Q: The target is a bacterial heme-binding protein, with this sequence: MKTRPMLTLDDCRRISAAAEAEAKRNNWNVCIAILDDGGHLLHLARMDGASPANARIAVEKGRTAAESRRSSAVWEERIKAGRNSMLGMPGITPVQGGLPVIVEGICVGGVGVSGVQSHEDEQIAAAGIKVLG

The starting antibody Fv is: VH: QVQLVQSGAEVKKPGASVKVSCKASGYTYKNYLMNWMRQAPGQGLEWMGWISIATGRTTYADKFQGRVTFTLDTSISTAYMELSRLRSDDTAVYYCARVDLELPVPGLVLSIWGQGTLVTVSS VL: DVVMTQSPLSLPVTLGQPASISCRSSQSLDEGIIPPPLHWYLQKPGQSPQLLIYLADSRFSGVPDRFSGSGSGTDFTLKISRVEAEDVGVYYCMQDLGLRGTFGQGTKLEIK

A model of the two together, with the target as the first chain:
């Protein structure tokens, strides 16, 4: 059997707090989801003023990044470029705002954010992940 | 804007050891692997292995197993590669390299490289 | 270890013309939905290598769009749509399955 790093709840709380701080600094209200490496939910924060729909969307963006090991923006860009067959891929939410969490070259999870523009959602996710470094 | 600055060129005799340093400056992210490569004159790149900055775990390419040792001095943000029992065919430029934090992808995607350290082994 | 074989090893190209470099692995690099762990580097004369393409087809930040990567399985290609003088150097592919790297032999691109 191999061993690997994994996110703890304390890691998730640290990520979520840093992401929330970035959102607050910009007066953004978002949902922040943290998923394990298999795409299962570990932690969700819904800021006051965030739309309820963004909770589920944040989870799906983060799941996409965790399972594919890539930013969810990659899938959005490929669809924009005409690669529409990707719409049929199971488990892919092709909307920017999800980032994989990479530790020592290994994907240990994902962070998804929803509530503002897609590139701003991704900015928040990136700010959260940086706390692990 | 992380930079990797390596120690200066070295001249060694066969049978000796060499220790090359690689110091990270600027922004420092600790959850990454420091990779080591070498390139003999006129030849291609060879991967030598990596060390985890966070844990000190190492992996060595089979060719170098038993002769190379990677270590860390975290107090000065420096990684070391030591190669023992040097031979003339160990003459090469030695590089350290790592992943950039702003590129969140799996694997050994080496976006940041040191300037290289020439090690010359001659009698 | 996975062996990486590049072709050609020497590539003279006329300025403004396209160039293509092939890289073949001794075993498949496919990992399903996960992108193939195949990367391309350029080493310009007298410089350290620099990353061009990662995960087969993703262009690294600051790399001109005339560079593109493609491939799957055992066969990968780097293309330059219009070669410029600054593109001179040695191109390397690298795989990293299991967090263990191997480089191809290199392809020396020259302006003829």
């Amino acid at each position: 059997m191999k061993t690997r790093p994994m996110l703890t709840l304390d890691d998730c709380r640290r990520i979520s707090a840093a992401a929330e701080a970035e959102a607050k600094r910009n007066n953004w209200n978002v949902c922040i989801a943290i998923l394990d490496d298999g795409g299962h939910l570990l932690h969700l924060a819904r800021m006051d003023g965030a739309s309820p729909a963004n909770a589920r969307i944040a989870v799906e963006k983060g799941r996409t990044a965790a399972e594919s090991r890539r930013s969810s923006a990659v899938w959005e860009e490929r669809i924009k470029a005409g690669r529409n067959s990707m719409l049929g891929m199971p488990g892919i939410t092709p909307v920017q705002g999800g980032l994989p969490v990479i530790v020592e070259g290994i994907c240990v999870g994902g962070v998804g954010v929803s509530g503002v523009q897609s590139h701003e959602d991704e900015q928040i996710a990136a700010a959260g992940i940086k706390v692990l470094g | 804007q992380v930079q990797l600055v390596q120690s200066g060129a070295e001249v060694k005799k066969p049978g000796a050891s060499v220790k090359v340093s690689c110091k990270a400056s600027g922004y420092t992210y600790k959850n990454y692997l420091m990779n080591w490569m070498r390139q003999a004159p006129g030849q291609g790149l060879e991967w030598m292995g990596w060390i985890s900055i966070a844990t000190g775990r190492t992996t060595y390419a089979d060719k170098f197993q038993g002769r190379v040792t990677f270590t860390l001095d975290t107090s000065i943000s420096t990684a070391y590669m030591e190669l023992s029992r040097l031979r003339s065919d160990d003459t090469a430029v030695y590089y350290c390299a790592r992943v950039d934090l702003e590129l969140p992808v799996p694997g050994l995607v080496l976006s940041i490289w040191g300037q290289g350290t020439l090690v010359t082994v001659s009698s | 270890d996975v062996v990486m074989t590049q072709s050609p090893l020497s590539l003279p190209v006329t300025l403004g013309q396209p160039a293509s470099i092939s890289c073949r692995s001794s075993q498949s690099l496919d990992e399903g939905i996960i992108p193939p762990p195949l990367h391309w580097y350029l080493q310009k004369p007298g410089q350290s290598p620099q990353l061009l393409i990662y995960l087969a087809d993703s262009r690294f930040s600051g790399v001109p769009d005339r560079f593109s990567g493609s491939g799957s399985g055992t066969d990968f290609t780097l293309k330059i749509s219009r070669v410029e003088a600054e593109d001179v150097g040695v191109y390397y592919c690298m795989q990293d399955l299991g967090l263990r790297g191997t480089f191809g032999q290199g392809t020396k691109l020259e302006i003829k």

A: Every structure and binding effect described here is a computational prediction, not a measurement.

Q: Numbering sequentially along each chain, what does heavy G107Q do?

A: Heavy G107, in CDR-H3, forms a backbone-to-backbone hydrogen bond with target G105. Glutamine is predicted to destabilize the complex greatly. The candidate cannot be placed reliably on the target, but such a close backbone approach may leave little room for a side chain.

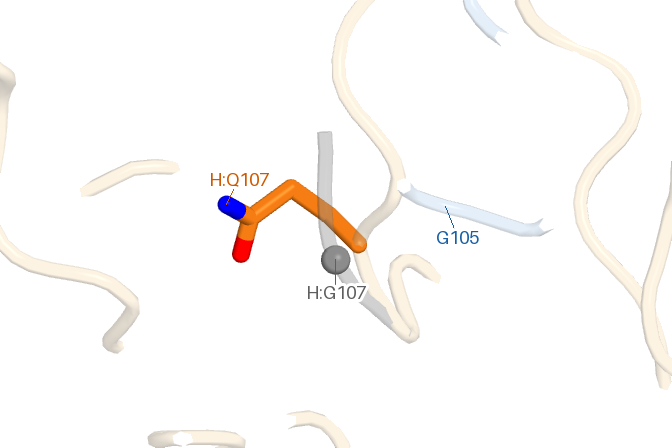
Heavy G107Q is overlaid on the earlier pose near target G105, with the old residue gray, the new one orange and the target blue. Dashes in these pictures mark polar contacts in a single prediction; the discussion ignores those that don't recur across predictions.

Q: What about light L99S?

A: Light L99, in CDR-L3, rests against target G105 and I106. The prediction is a strongly destabilized complex. No dependable binding geometry emerges, though a small, polar serine probably cannot replace leucine's nonpolar packing.

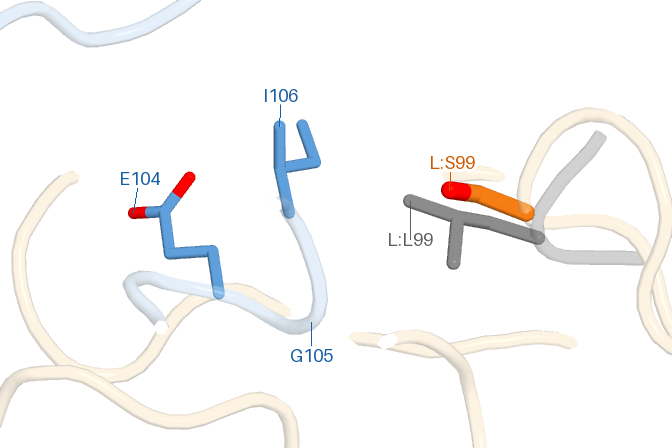
Light L99S is shown with target E104, G105 and I106.

Q: How does heavy S52G fare?

A: Heavy S52, in CDR-H2, touches target E104 and hydrogen-bonds to it. The substitution is predicted to stabilize the complex, and this candidate becomes the parent sequence. Glycine only grazes target E104, but the backbones of heavy A54 and T55 now hydrogen-bond to that glutamate, and heavy T55 packs against it. Removing the side chain seems to let the loop cradle the glutamate.

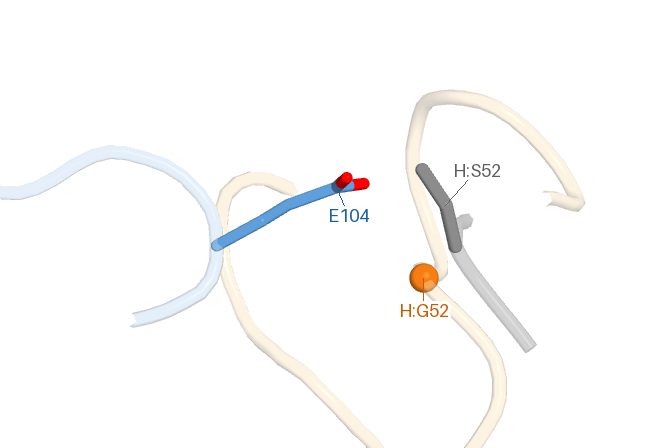
Heavy S52G is shown beside target E104.

Q: And heavy G52N together with light P35E?

A: Heavy G52 just reaches target E104, while light P35, in CDR-L1, lies against target R70. Together the substitutions are predicted to destabilize the complex severely, leaving no trustworthy pose. Asparagine may crowd the glutamate, or losing proline may loosen CDR-L1; their effects cannot be separated here.

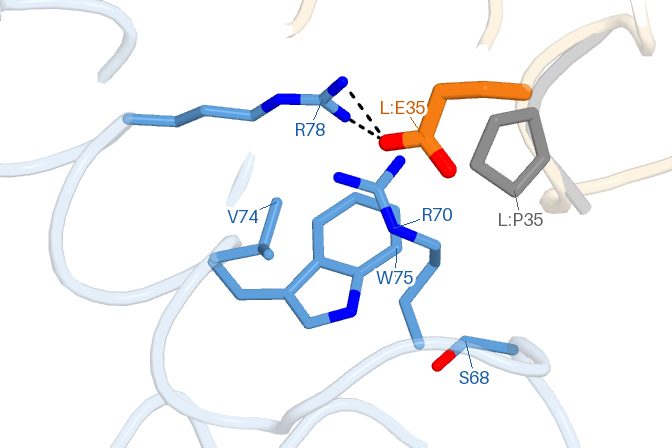
Light P35E is shown among target S68, R70, V74, W75 and R78.

Q: What happens with heavy R57T?

A: In the current parent sequence, heavy R57 of CDR-H2 only brushes target T3. Predicted stability is essentially unchanged, so arginine stays. Threonine makes no lasting contact, while light D57 gains a salt bridge to target R70. The arginine apparently contributes little in this setting.

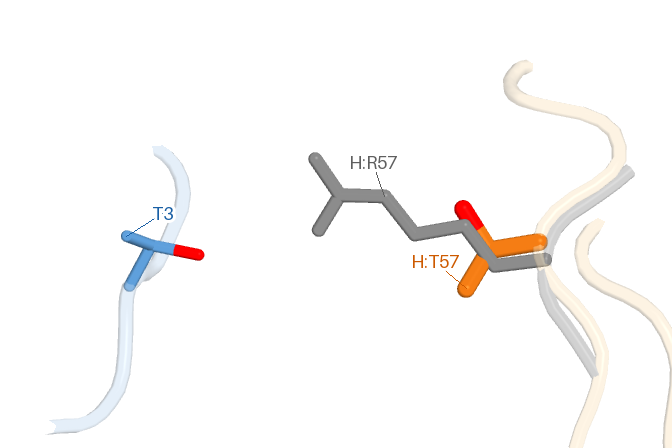
Heavy R57T is shown with target T3.

Q: What does light L99V do?

A: This replaces the leucine lying against target G105 and I106, and is predicted to destabilize the complex. Valine scarcely reaches target I106. Elsewhere, heavy Y29 gains packing with target L132 and light I33 with target I92, but heavy P104 loses target P100. Since serine also fares poorly, the position probably needs both reach and nonpolar character.

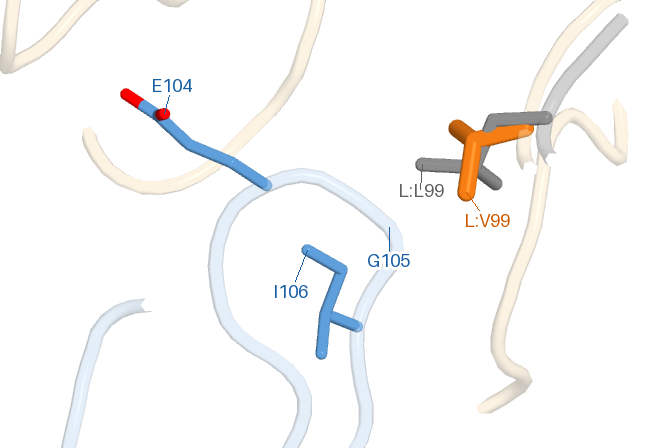
Light L99V appears beside target E104, G105 and I106.

Q: How about heavy P104V with heavy G107N?

A: Both sit in CDR-H3, where the proline contacts target P100 and the glycine bonds to target G105. The pair is predicted to destabilize the complex. Valine touches target P100 and I102, but asparagine loses the backbone bond and merely skims target R70. Heavy P106 gains contact with target R70 and light I34 with target W75, while light P35 and S58 lose target R70 and light L99 loses target I106. Replacing glycine plausibly shifts the interface, although neither substitution is isolated.

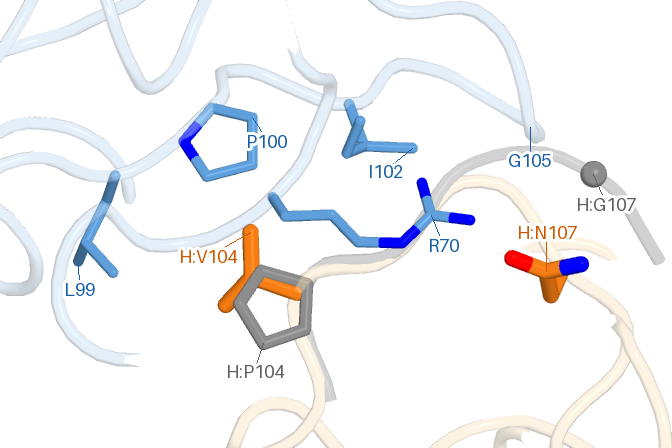
Heavy P104V and G107N are shown with target R70, L99, P100, I102 and G105.

Q: What comes of heavy P106D?

A: Heavy P106, in CDR-H3, nestles against target R69 and I102. Aspartate here is predicted to destabilize the complex. It forms salt bridges with target R69 and R70, and light E31 gains one with target R69, yet the contact with target I102 disappears. The charge pairs probably fail to repay the loss of proline's packing and rigidity.

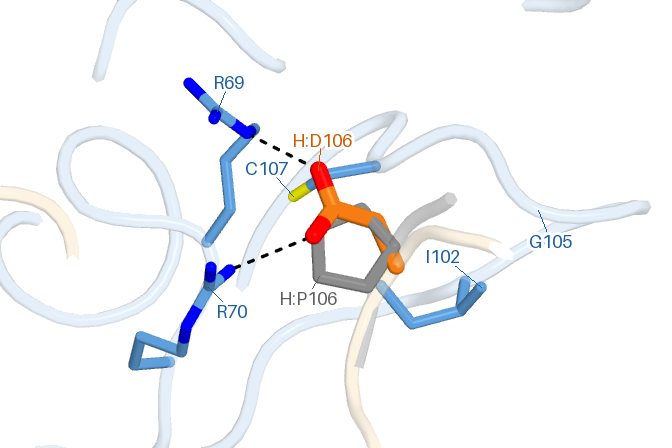
Heavy P106D is shown among target R69, R70, I102, G105 and C107.

Q: And heavy G107A?

A: This adds a methyl group where the backbone bonds to target G105. A large destabilization of the complex is predicted. Alanine holds no steady contact, light S58 loses its hydrogen bond to target R70, and light L99 leaves target I106. Every candidate replacing this glycine does worse, suggesting that the space or backbone shape suits only glycine.

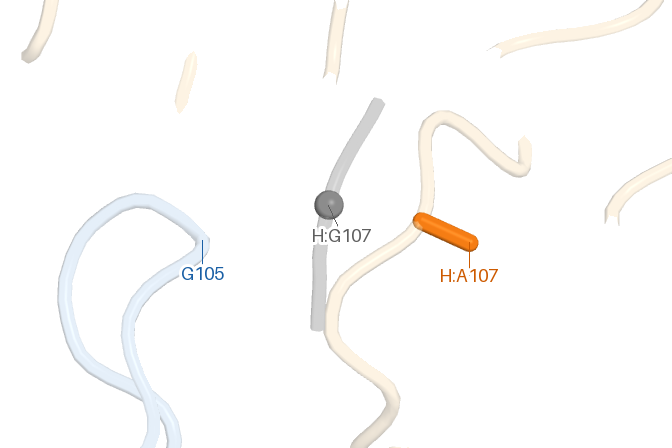
Heavy G107A is shown near target G105.

Q: What about combining heavy N31H and heavy P104F?

A: Heavy N31, in CDR-H1, hydrogen-bonds to the backbones of target E104 and L132, and heavy P104 touches target P100. The combination is predicted to stabilize the complex, and both substitutions enter the parent sequence. Histidine keeps those bonds and packs against target V103 and L132, with heavy Y29 also gaining the latter contact. Phenylalanine spans target L99 and P100 on a strand and A126 and I129 on a helix. Both rings likely bury more nonpolar surface, but this candidate cannot divide the credit.

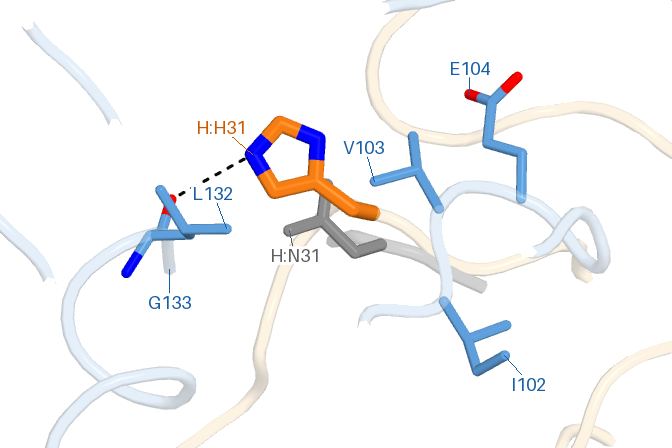
Heavy N31H is shown with target I102, V103, E104, L132 and G133.

Q: How does heavy K30Y compare?

A: Heavy K30, in CDR-H1, leans on target G133. Tyrosine is predicted to leave the complex about as stable, so lysine remains. The ring makes the same contact, apparently finding nothing more to grip.

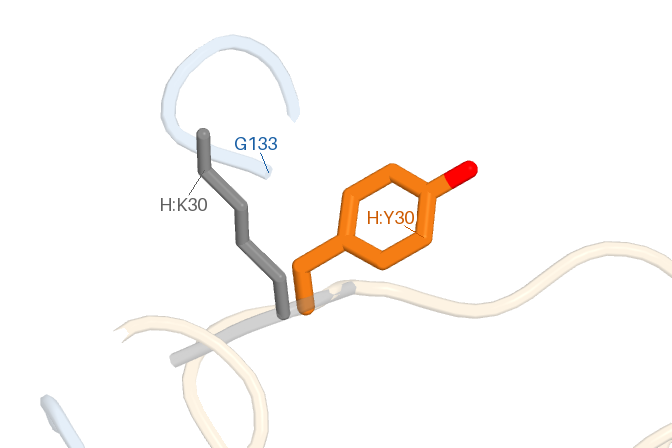
Heavy K30Y is shown beside target G133.

Q: What does heavy F104S do?

A: The phenylalanine covers target L99, P100, A126 and I129. Exchanging it for serine is predicted to destabilize the complex. Only the contact with target P100 survives at this position, and heavy E102 loses its salt bridge to target K130. With heavy H31 unchanged, this suggests that covering the hydrophobic patch matters in its own right.

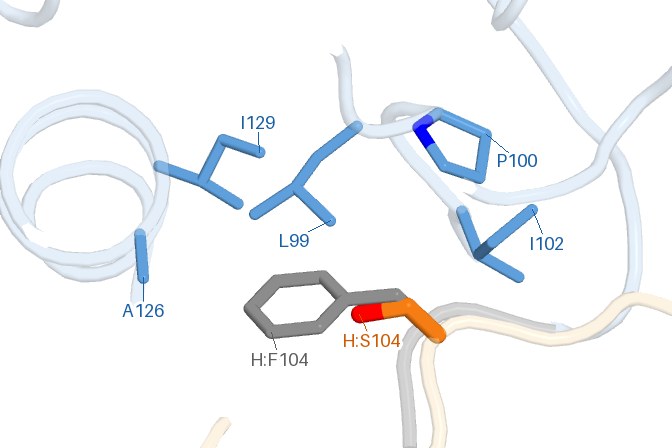
Heavy F104S is shown with target L99, P100, I102, A126 and I129.

Q: And heavy Y29F with heavy G52N?

A: Heavy Y29, in CDR-H1, rests on target L132 and G133, while heavy G52 lightly touches target E104. This candidate is predicted to destabilize the complex sharply. Phenylalanine has no persistent contact. Asparagine packs against target E104 and hydrogen-bonds to it, but that glutamate loses its bond and packing with heavy T55 and a salt bridge that heavy R57 makes in this parent sequence. Asparagine may displace better partners, which fits both candidates containing it, though neither tests it alone.

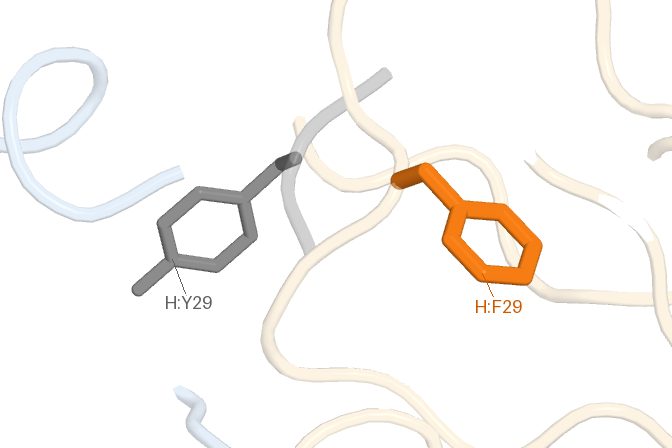
Heavy Y29F is shown with the old binder overlaid on the new pose.

Q: What about light D30S?

A: Light D30, in CDR-L1, has no consistent contact with the target. Serine is predicted to stabilize the complex and joins the parent sequence. It makes no consistent contact either, so the contacts do not explain the gain.

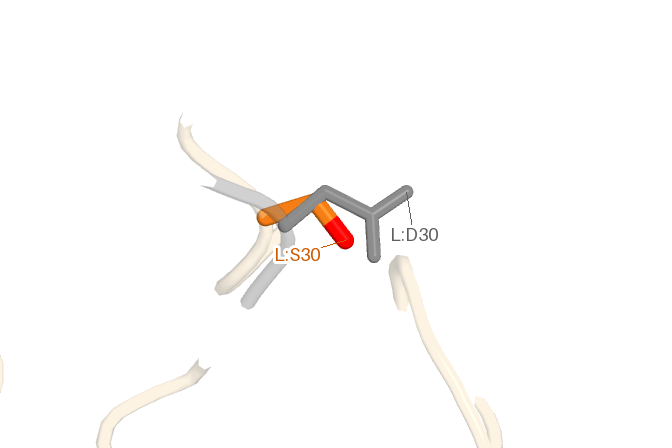
Light D30S is shown with no target residue near enough to draw.

Q: Which candidate ranks best overall?

A: The one carrying heavy N31H, S52G and P104F with light D30S. Together these are predicted to stabilize the complex greatly relative to the start, with a confidently modelled interface.

Its sequence is: VH: QVQLVQSGAEVKKPGASVKVSCKASGYTYKHYLMNWMRQAPGQGLEWMGWIGIATGRTTYADKFQGRVTFTLDTSISTAYMELSRLRSDDTAVYYCARVDLELFVPGLVLSIWGQGTLVTVSS VL: DVVMTQSPLSLPVTLGQPASISCRSSQSLSEGIIPPPLHWYLQKPGQSPQLLIYLADSRFSGVPDRFSGSGSGTDFTLKISRVEAEDVGVYYCMQDLGLRGTFGQGTKLEIK

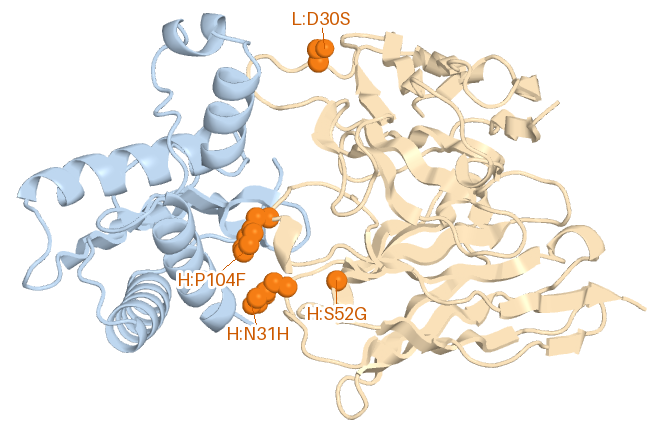
The whole final complex is shown with the target pale blue, the binder pale orange and side chains that differ from the start as orange spheres.

Q: What does this target want from a binder?

A: The predictions favor a close fit around the target's E104 and G105 loop. That means glycine at heavy 107 for the backbone bond, and glycine at heavy 52, apparently so that neighbors such as heavy T55 can hold the glutamate.

Around that loop, they favor broad packing: leucine at light 99 against target I106, proline at heavy 106 against target R69 and I102, and a large hydrophobic ring at heavy 104 over the strand and helix patch. Histidine at heavy 31 combines packing with hydrogen bonds, though its separate benefit is untested. The modelled interface also rests on nonpolar light I33, I34 and P35, and on salt bridges from heavy E102 to target K130 and from light D57 to target R78 and R83.

The predictions argue against side chains at heavy 107, smaller residues at light 99, serine at heavy 104, trading the packing of heavy P106 for charge and, less certainly, asparagine at heavy 52.